# A minibinder on the helices, loops and strands of PFL_1499

The surface of the UPF0260 protein PFL_1499 covered by this binder combines loops rich in arginine with a short, hydrophobic strand near the end of the chain. The starting design, a 73-residue minibinder, laid its second helix across the loops and its second strand beside the target's strand. Nothing was tested at the bench: all structures and effects on binding here are a model's predictions.

Target sequence: MAAKVEPFWIRKTLEQLDQDEWESLCDGCGLCCLQKLEDEDDNSVYYTRIACKLLDLKTCQCSDYPNRRDSVPDCIQLTPGKADEFKWLPRTCGYRLVSEGKDLPLWHHLVCGDRDAVHHERISQSGRMLAEGSVAEEDWEDHLIFRAG

Starting binder: RLTLEEVLERFERALASDAPVTELYFSDEEVDEELFDELFAEVLRYAHDDPRLNMLVEEQPNGYRIRIRRFRQ

Predicted starting complex, target first:
């Protein structure tokens, strides 16, 4: 049996990660690109099944990542310097988990070696997301999946 | 002091309810943040599987609340 080597996301701080390590923390779930509703009364934020117009609904990948903020001004920029904002990401997000000093889940591709496990384990909502223009905005509240926070 | 199995049993019992709204609460003494992260993955799975469910997770000062609403369809 091979000895276990402590993985880089346990050994290193966020600022110590190189670009490839940083990008690999993304599990590919696409959840952070889902549209959000804010409750007018208490400012609670809810994730919906309505996908950002740039999100590819089949792959759960952003179709125009470099220019995303021109079209989607609320799109989060994931940099180590913004780690204090990662609490608003889904609790399963690799960037949030590592920023909180936690290990990655067993279905994460860095752990299991399978980039499709996030979809097979139904963590992504692949197959259940709705294109941004397919649902009238007054009906988005019928499509909530979880509250941010 | 709850185990993941005990947490999931409470969650699944709440899901089985016929009520249009069910609330489930876990105190900080019962469930730590790490255990609740595991429950959150289950929330995503159920949200994937049943589009009539709306499940709202909220961290509170002394614990966690899950509110389950059932859309009529």
């Amino acid at each position: 049996m091979a000895a276990k080597v402590e993985p880089f996301w346990i050994r290193k701080t966020l600022e110590q990660l190189d670009q490839d390590e940083w990008e690999s923390l993304c599990d590919g779930c696409g959840l952070c690109c889902l549209q959000k509703l804010e409750d007018e009364d208490d400012n609670s934020v809810y994730y919906t099944r309505i996908a950002c117009k740039l999100l590819d609904l089949k792959t759960c990948q952003c179709s125009d990542y470099p220019n995303r903020r021109d079209s989607v001004p609320d799109c989060i920029q994931l940099t180590p310097g913004k780690a204090d904002e990662f609490k608003w990401l889904p609790r399963t997000c690799g960037y949030r988990l590592v920023s909180e000093g936690k290990d990655l889940p067993l279905w994460h591709h860095l752990v299991c070696g399978d980039r499709d496990a996030v979809h097979h384990e139904r963590i992504s909502q692949s197959g259940r997301m709705l294109a941004e223009g397919s649902v009238a905005e007054e009906d988005w509240e019928d499509h909530l999946i979880f509250r941010a926070g | 002091r709850l185990t993941l199995e005990e947490v999931l049993e409470r969650f699944e019992r709440a899901l089985a309810s016929d009520a249009p709204v069910t609330e489930l609460y876990f105190s900080d003494e019962e469930v730590d943040e790490e255990l609740f992260d595991e429950l959150f993955a289950e929330v995503l799975r159920y949200a994937h599987d049943d589009p009539r469910l709306n499940m709202l997770v909220e961290e509170q000062p002394n614990g966690y609340r899950i509110r389950i609403r059932r859309f009529r369809q």

A script chose the substitutions. Each trial was built on the best design so far and compared with it, beginning with the starting design.

## Helix 2 and the binder's strands

Trial 1 combined F40L and A47L in helix 2 with F71Y in the tail, and predicted affinity fell. Binder F40 had rested against target R91, T92 and F146, the backbone of A47 had hydrogen-bonded to target R49 and R128, and F71 had touched target D142. The variant could not be placed reliably. A smaller side chain at 40 or a bulkier one at 47 may have spoiled the fit, but the effects could not be separated.

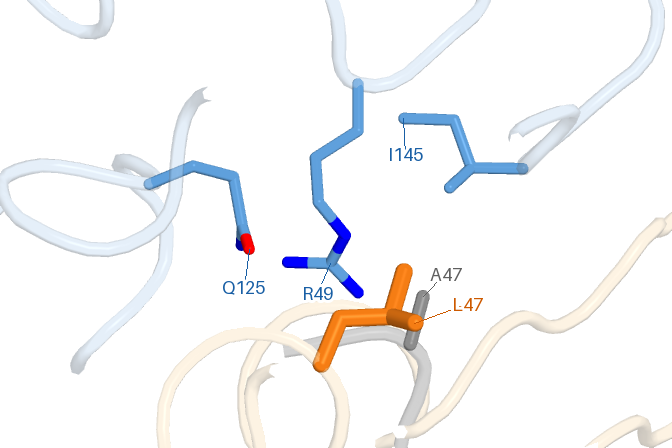
A47L near target R49, Q125 and I145, with the old side chain in gray, the new one in orange and target residues in blue. Throughout, dashed lines are the polar contacts of just the one model drawn; a bond that most other predictions lack is treated as absent in the text.

Trial 2, M55L in strand 2, was predicted to be neutral. Methionine had only grazed target I145 and F146. Leucine formed a backbone hydrogen bond with I145, while binder A47 lost its bond to target R128. The substitution was not kept.

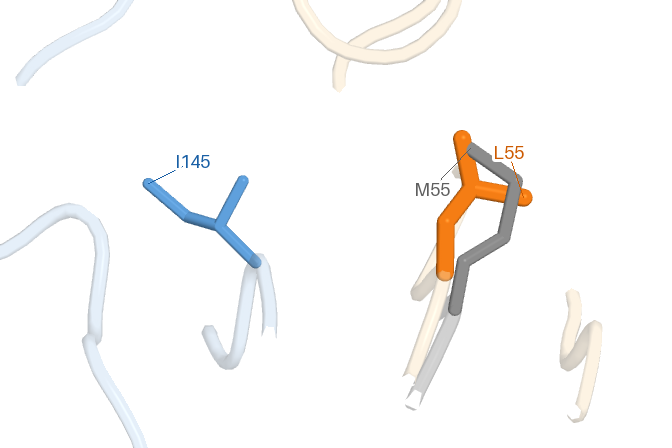
M55L beside target I145.

Trial 3 made R1P at the chain's start, H48N in helix 2 and I68V in strand 3, leaving predicted affinity about level. Positions 1 and 68 had no lasting contact with the target. Asparagine, polar like histidine, stayed against target R122, Q125 and R128 and hydrogen-bonded to the backbone of R122 and S124. None was carried forward.

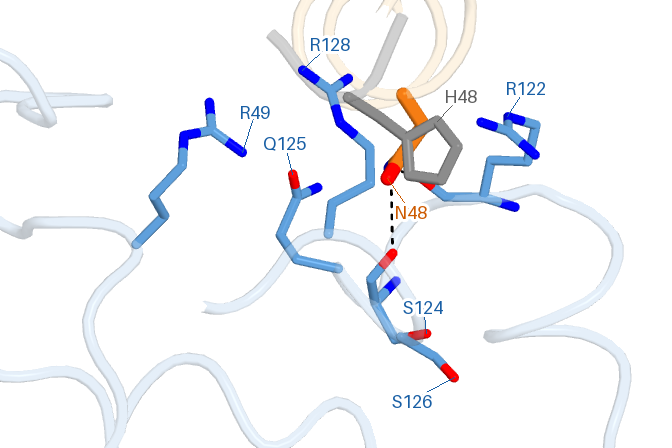
H48N among target R49, R122, S124, Q125, S126 and R128.

In trial 4, R65L in strand 3 made no real difference to predicted binding and was dropped. Neither side chain engaged the target consistently, which probably explains why the charge was dispensable.

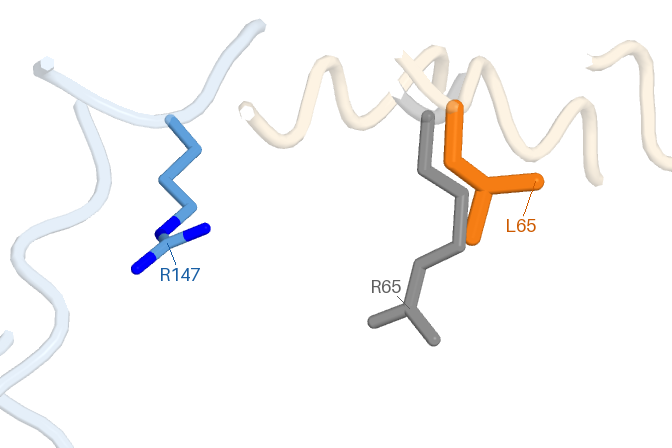
R65L with target R147.

## The helix face against target R91

Trial 5 brought D37Y, F40K and R45Q into helix 2, and was expected to reduce affinity. Binder D37 had formed salt bridges with target R91 and K102, and R45 with target E121. The variant lacked both charges, put a positive lysine where F40 had met target R91, and yielded no trustworthy binding arrangement. Any of the three could have been responsible.

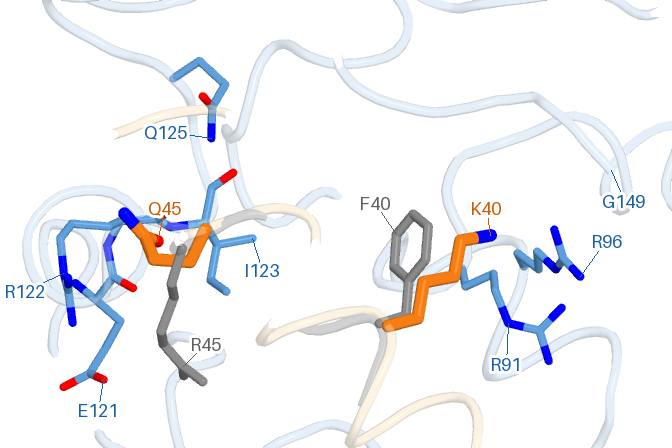
R45Q and F40K laid onto the earlier design's pose, near target R91, E121, R122 and I123.

Trial 6 paired F36Y in helix 2 with I68V, and predicted binding was stronger. Both aromatic rings lay against target R91, while position 68 stayed clear of the target. Binder F40 also reached target P90, and the backbone of P51 bonded to target R49. Tyrosine's more polar ring may suit an arginine neighbour, though no new hydrogen bond from it appeared. With both substitutions, this became the best design so far.

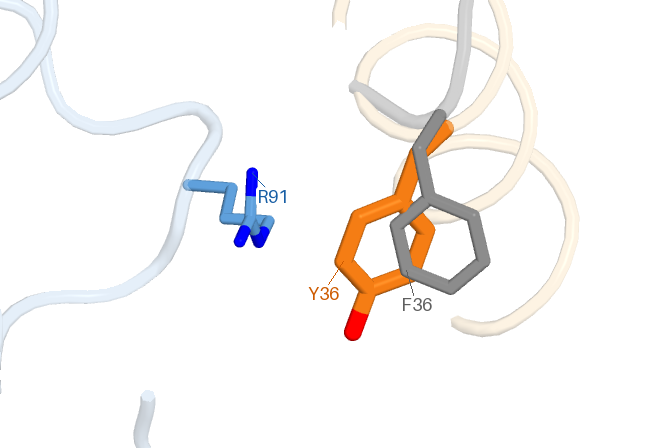
F36Y against target R91.

Y36F and H48N, together in trial 7, were predicted to be deleterious. Phenylalanine still met target R91, and N48 hydrogen-bonded to target R122 and S124. However, binder F40 lost target P90, and L44 lost target L31 and F146. Since H48N had been tolerated in trial 3, suspicion fell on the removal of the tyrosine. Both were discarded.

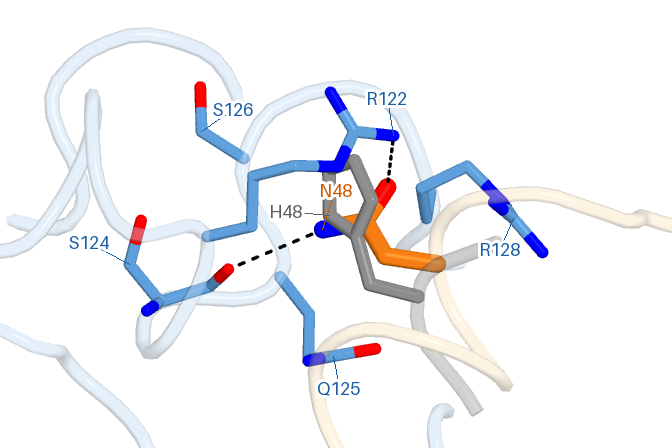
H48N with target R122, S124, Q125, S126 and R128.

## The end of helix 2

In trial 8, L44Q and A47E in helix 2 came with M55V in strand 2, and predicted affinity fell sharply. Binder L44 had sat among the hydrophobic target residues L31, I123 and F146, A47 had bonded through its backbone to target R49, and M55 had brushed target I145. No dependable pose emerged. Polar glutamine may have been a poor match for that oily patch, or glutamate too large at 47.

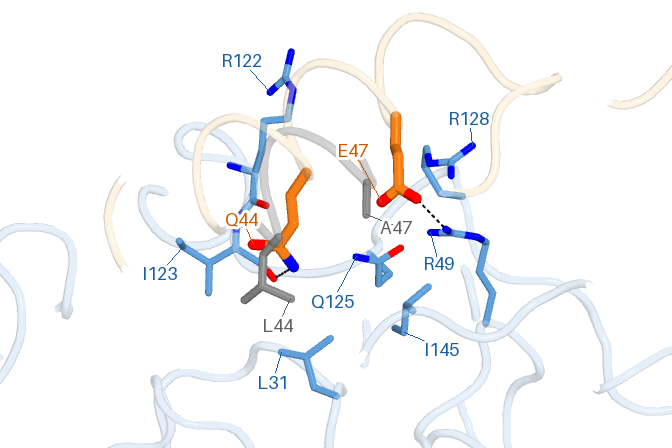
L44Q and A47E near target L31, R49, I123, Q125, R128 and I145.

Trial 9 introduced H48R in helix 2, L56I in strand 2 and F71R in the tail, a set predicted to be neutral. R48 lay against target R49 and R128 despite their shared positive charge. Position 56 stayed hydrophobic, trading target Y46 and F146 for L144, and position 71 let go of target D142. The best design so far was unchanged.

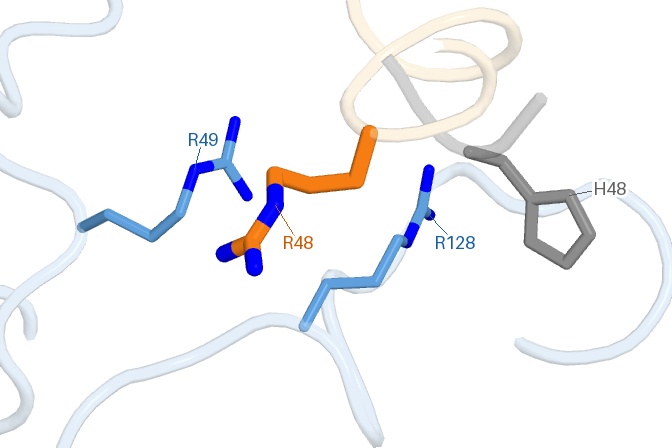
H48R with target R49 and R128, the old binder laid onto the new pose.

Trial 10 tested H48N alone, and predicted affinity held steady. Histidine had leaned on target R122, Q125 and R128, whereas asparagine hydrogen-bonded to R49 and Q125. It was not kept, but the result pointed to Y36F as the likely cause of the loss in trial 7, and so to the value of tyrosine at 36.

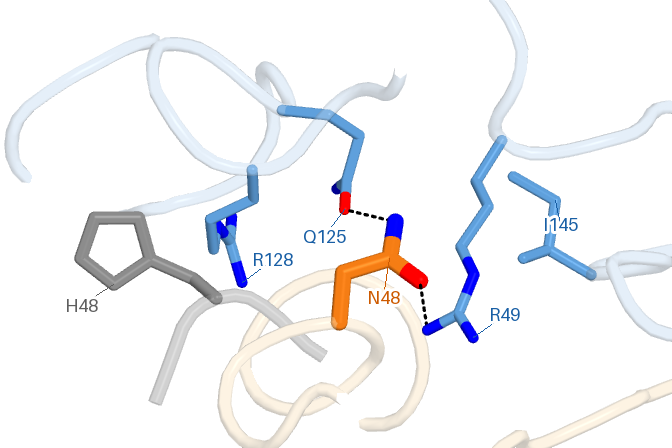
H48N with target R49, Q125, R128 and I145, the old binder laid onto the new pose.

## Strand 2 and the neighbouring helix

Trial 11, V57I in strand 2, was expected to enhance affinity. Valine had only skimmed target R147. Isoleucine rested against target F146, and its backbone hydrogen-bonded to that of I145 and R147, as neighbouring strands do in a sheet. Binder E33 also gained a salt bridge to target R91, although L44 lost its hydrophobic contacts. The slightly larger branched side chain may have settled the strand into place. V57I joined the best design so far.

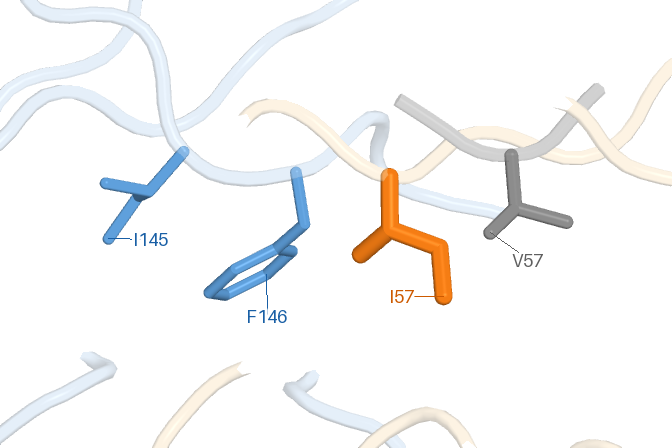
V57I beside target I145 and F146.

L53V, also in strand 2, left predicted binding much the same in trial 12. Leucine had hardly reached target R128, and valine bonded to it through the backbone, which needs no particular side chain. Leucine stayed.

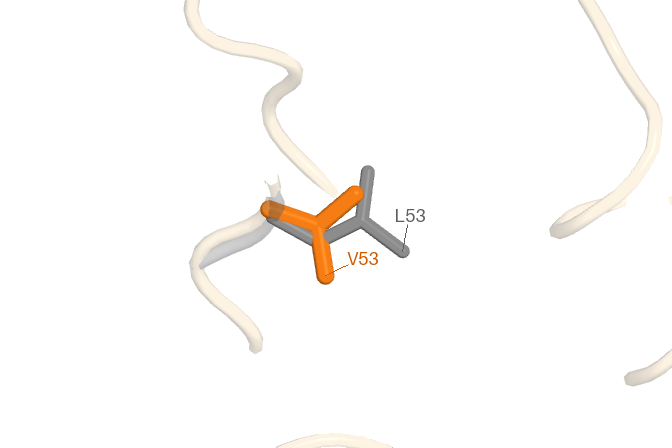
L53V, with no target residue close enough to be drawn.

Trial 13 combined A41V in helix 2 with L56N in strand 2, and predicted binding was far weaker. Position 41 remained at the fringe of target T92 and I123. Binder L56 had nestled against target Y46, L144, I145 and F146, but asparagine kept only Y46. A polar amide probably could not replace leucine on this hydrophobic surface. Neither substitution was kept.

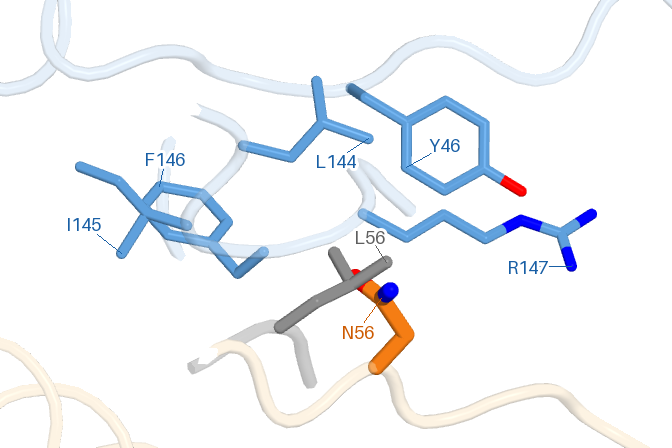
L56N with target Y46, L144, I145, F146 and R147.

Trial 14 made Q60R in strand 2, which was expected neither to help nor to hurt. Glutamine had no regular partner, and arginine brought a positive charge near target R147. Any repulsion was apparently minor, and the substitution was left out.

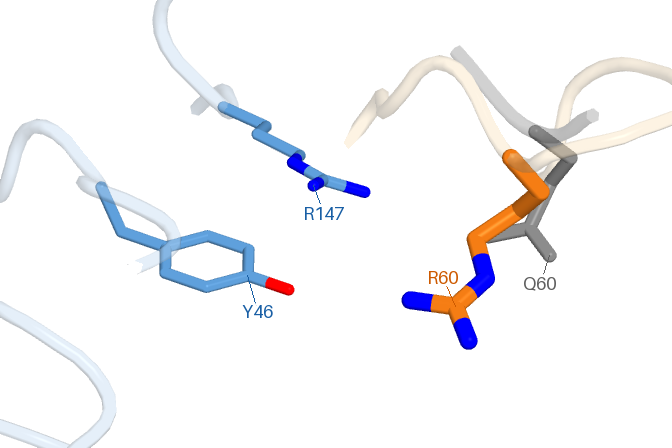
Q60R near target Y46 and R147.

A41V by itself, in trial 15, was predicted to be neutral and was not adopted. Like alanine, valine only brushed target T92 and I123. That made L56N the likely source of the large drop in trial 13.

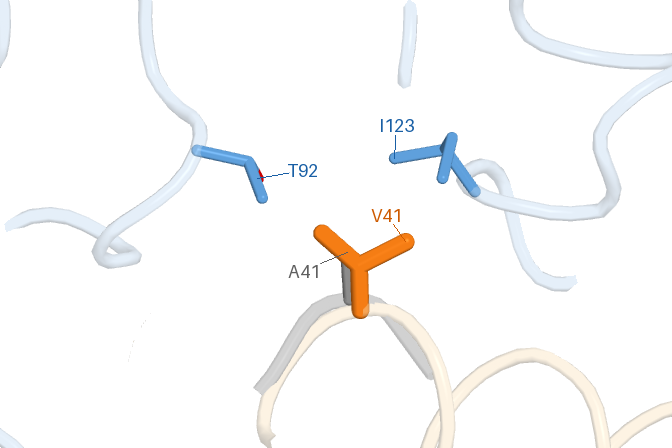
A41V near target T92 and I123.

Trial 16 joined H48N to L53V, with no clear shift in predicted affinity. N48 left target R122, Q125 and R128 for a hydrogen bond with R49, which the backbone of V53 also reached. This polar region seemed to accept several arrangements about equally, and neither substitution was retained.

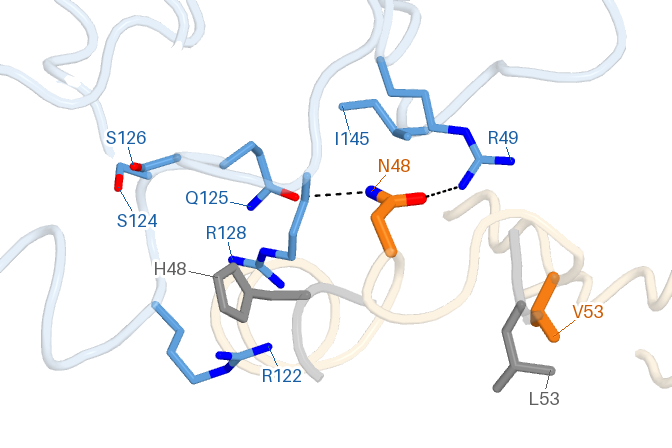
H48N and L53V near target R49, R122, Q125, R128 and I145.

## Across the helix and strand contacts

Trial 17 made A41Y and R45Y in helix 2 and I57Q in strand 2, and was expected to hurt binding. Y41 reached target T92, W107 and I123, and Q57 preserved the strand pairing. But Y45 gave up arginine's salt bridge to target E121, and binder E33 and D37 both lost theirs to target K102. The lost charge pairs may have outweighed the added packing, though no single substitution could be blamed. All were dropped.

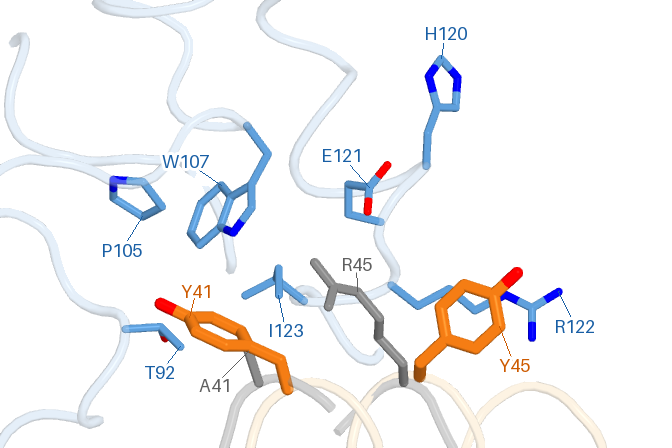
R45Y and A41Y among target T92, W107, E121, R122 and I123.

With L15I in helix 1, A47G in helix 2 and M55L in strand 2, predicted affinity rose in trial 18. Position 15 stayed off the interface, and position 55 still just grazed target L144 and I145. The backbone of G47 bonded to target R49 as well as R128, where alanine had held only R128. Glycine may let the helix end approach more closely, consistent with the poorer predictions for variants carrying leucine or glutamate there. M55L had been neutral earlier, but no trial isolated the other two. All three entered the best design so far.

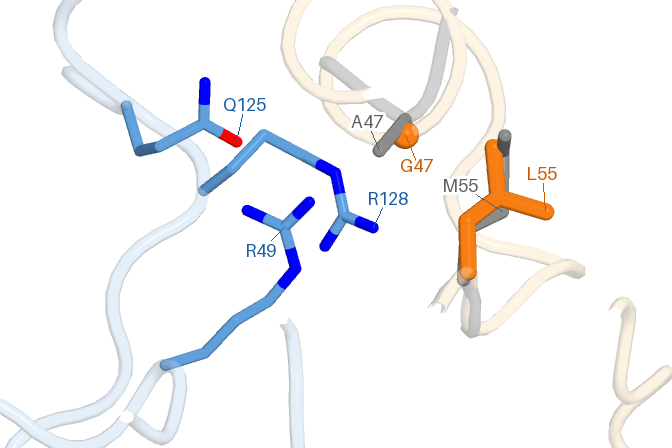
A47G and M55L near target R49, Q125 and R128.

Trial 19 made L53Q and I57W in strand 2 and R69N in strand 3, and was predicted to be strongly deleterious. Position 53 remained marginal to target R128. W57 kept the strand pairing and extended to target R91, while binder Y36 lost its contact with that arginine. N69 gave up a salt bridge to target D142. Crowding by tryptophan and the missing charge were both plausible causes, and the variant was set aside.

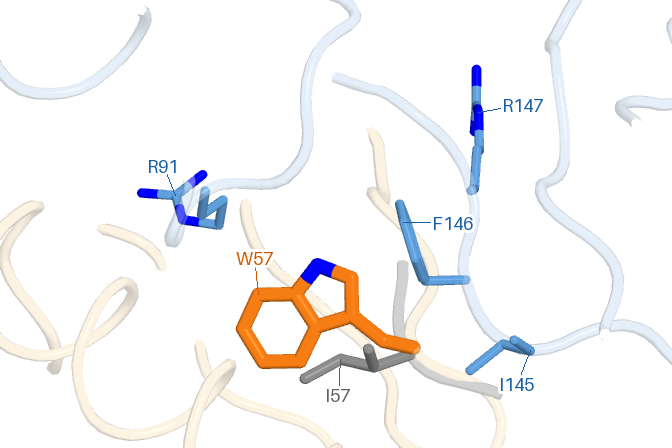
I57W with target R91, I145, F146 and R147.

## What this target wants

The best design overall came from trial 18. It carried L15I, F36Y, A47G, M55L, V57I and I68V, had a confidently modelled interface, and was predicted to bind far more strongly than the starting design.

Final binder: RLTLEEVLERFERAIASDAPVTELYFSDEEVDEELYDELFAEVLRYGHDDPRLNLLIEEQPNGYRIRVRRFRQ

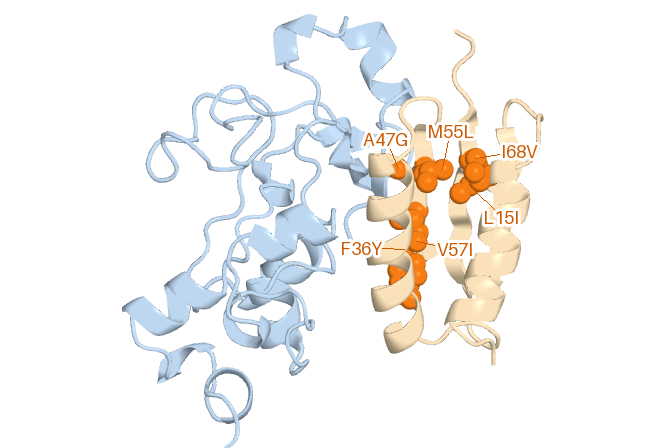
The whole final complex, with the target in pale blue, the binder in pale orange and side chains that differ from the start as orange spheres.

The predictions favor a hydrophobic centre around target F146, supplied by binder F40, L44, L56 and I57, with the backbone at 57 pairing with target I145 and R147. The clearest evidence supports isoleucine at 57, a nonpolar side chain at 56, and tyrosine at 36 against target R91. Support for F40 and L44, and for a very small residue at 47 beside target R49 and R128, comes only from combined substitutions.

Around that centre, the predictions favor complementary charges: binder E33 and D37 facing target R91 and K102, R45 facing target E121, and R69 facing target D142. These pairings were never tested singly. Binder position 48 accepted several polar side chains, and modest changes at 41, 53, 55, 60 and 65 could be made with little predicted effect.

The changes to avoid are those that accompanied weaker predicted binding: polar residues at binder positions 40, 44, 56 or 57, extra bulk at 47, tryptophan at 57, and the removal of salt bridges.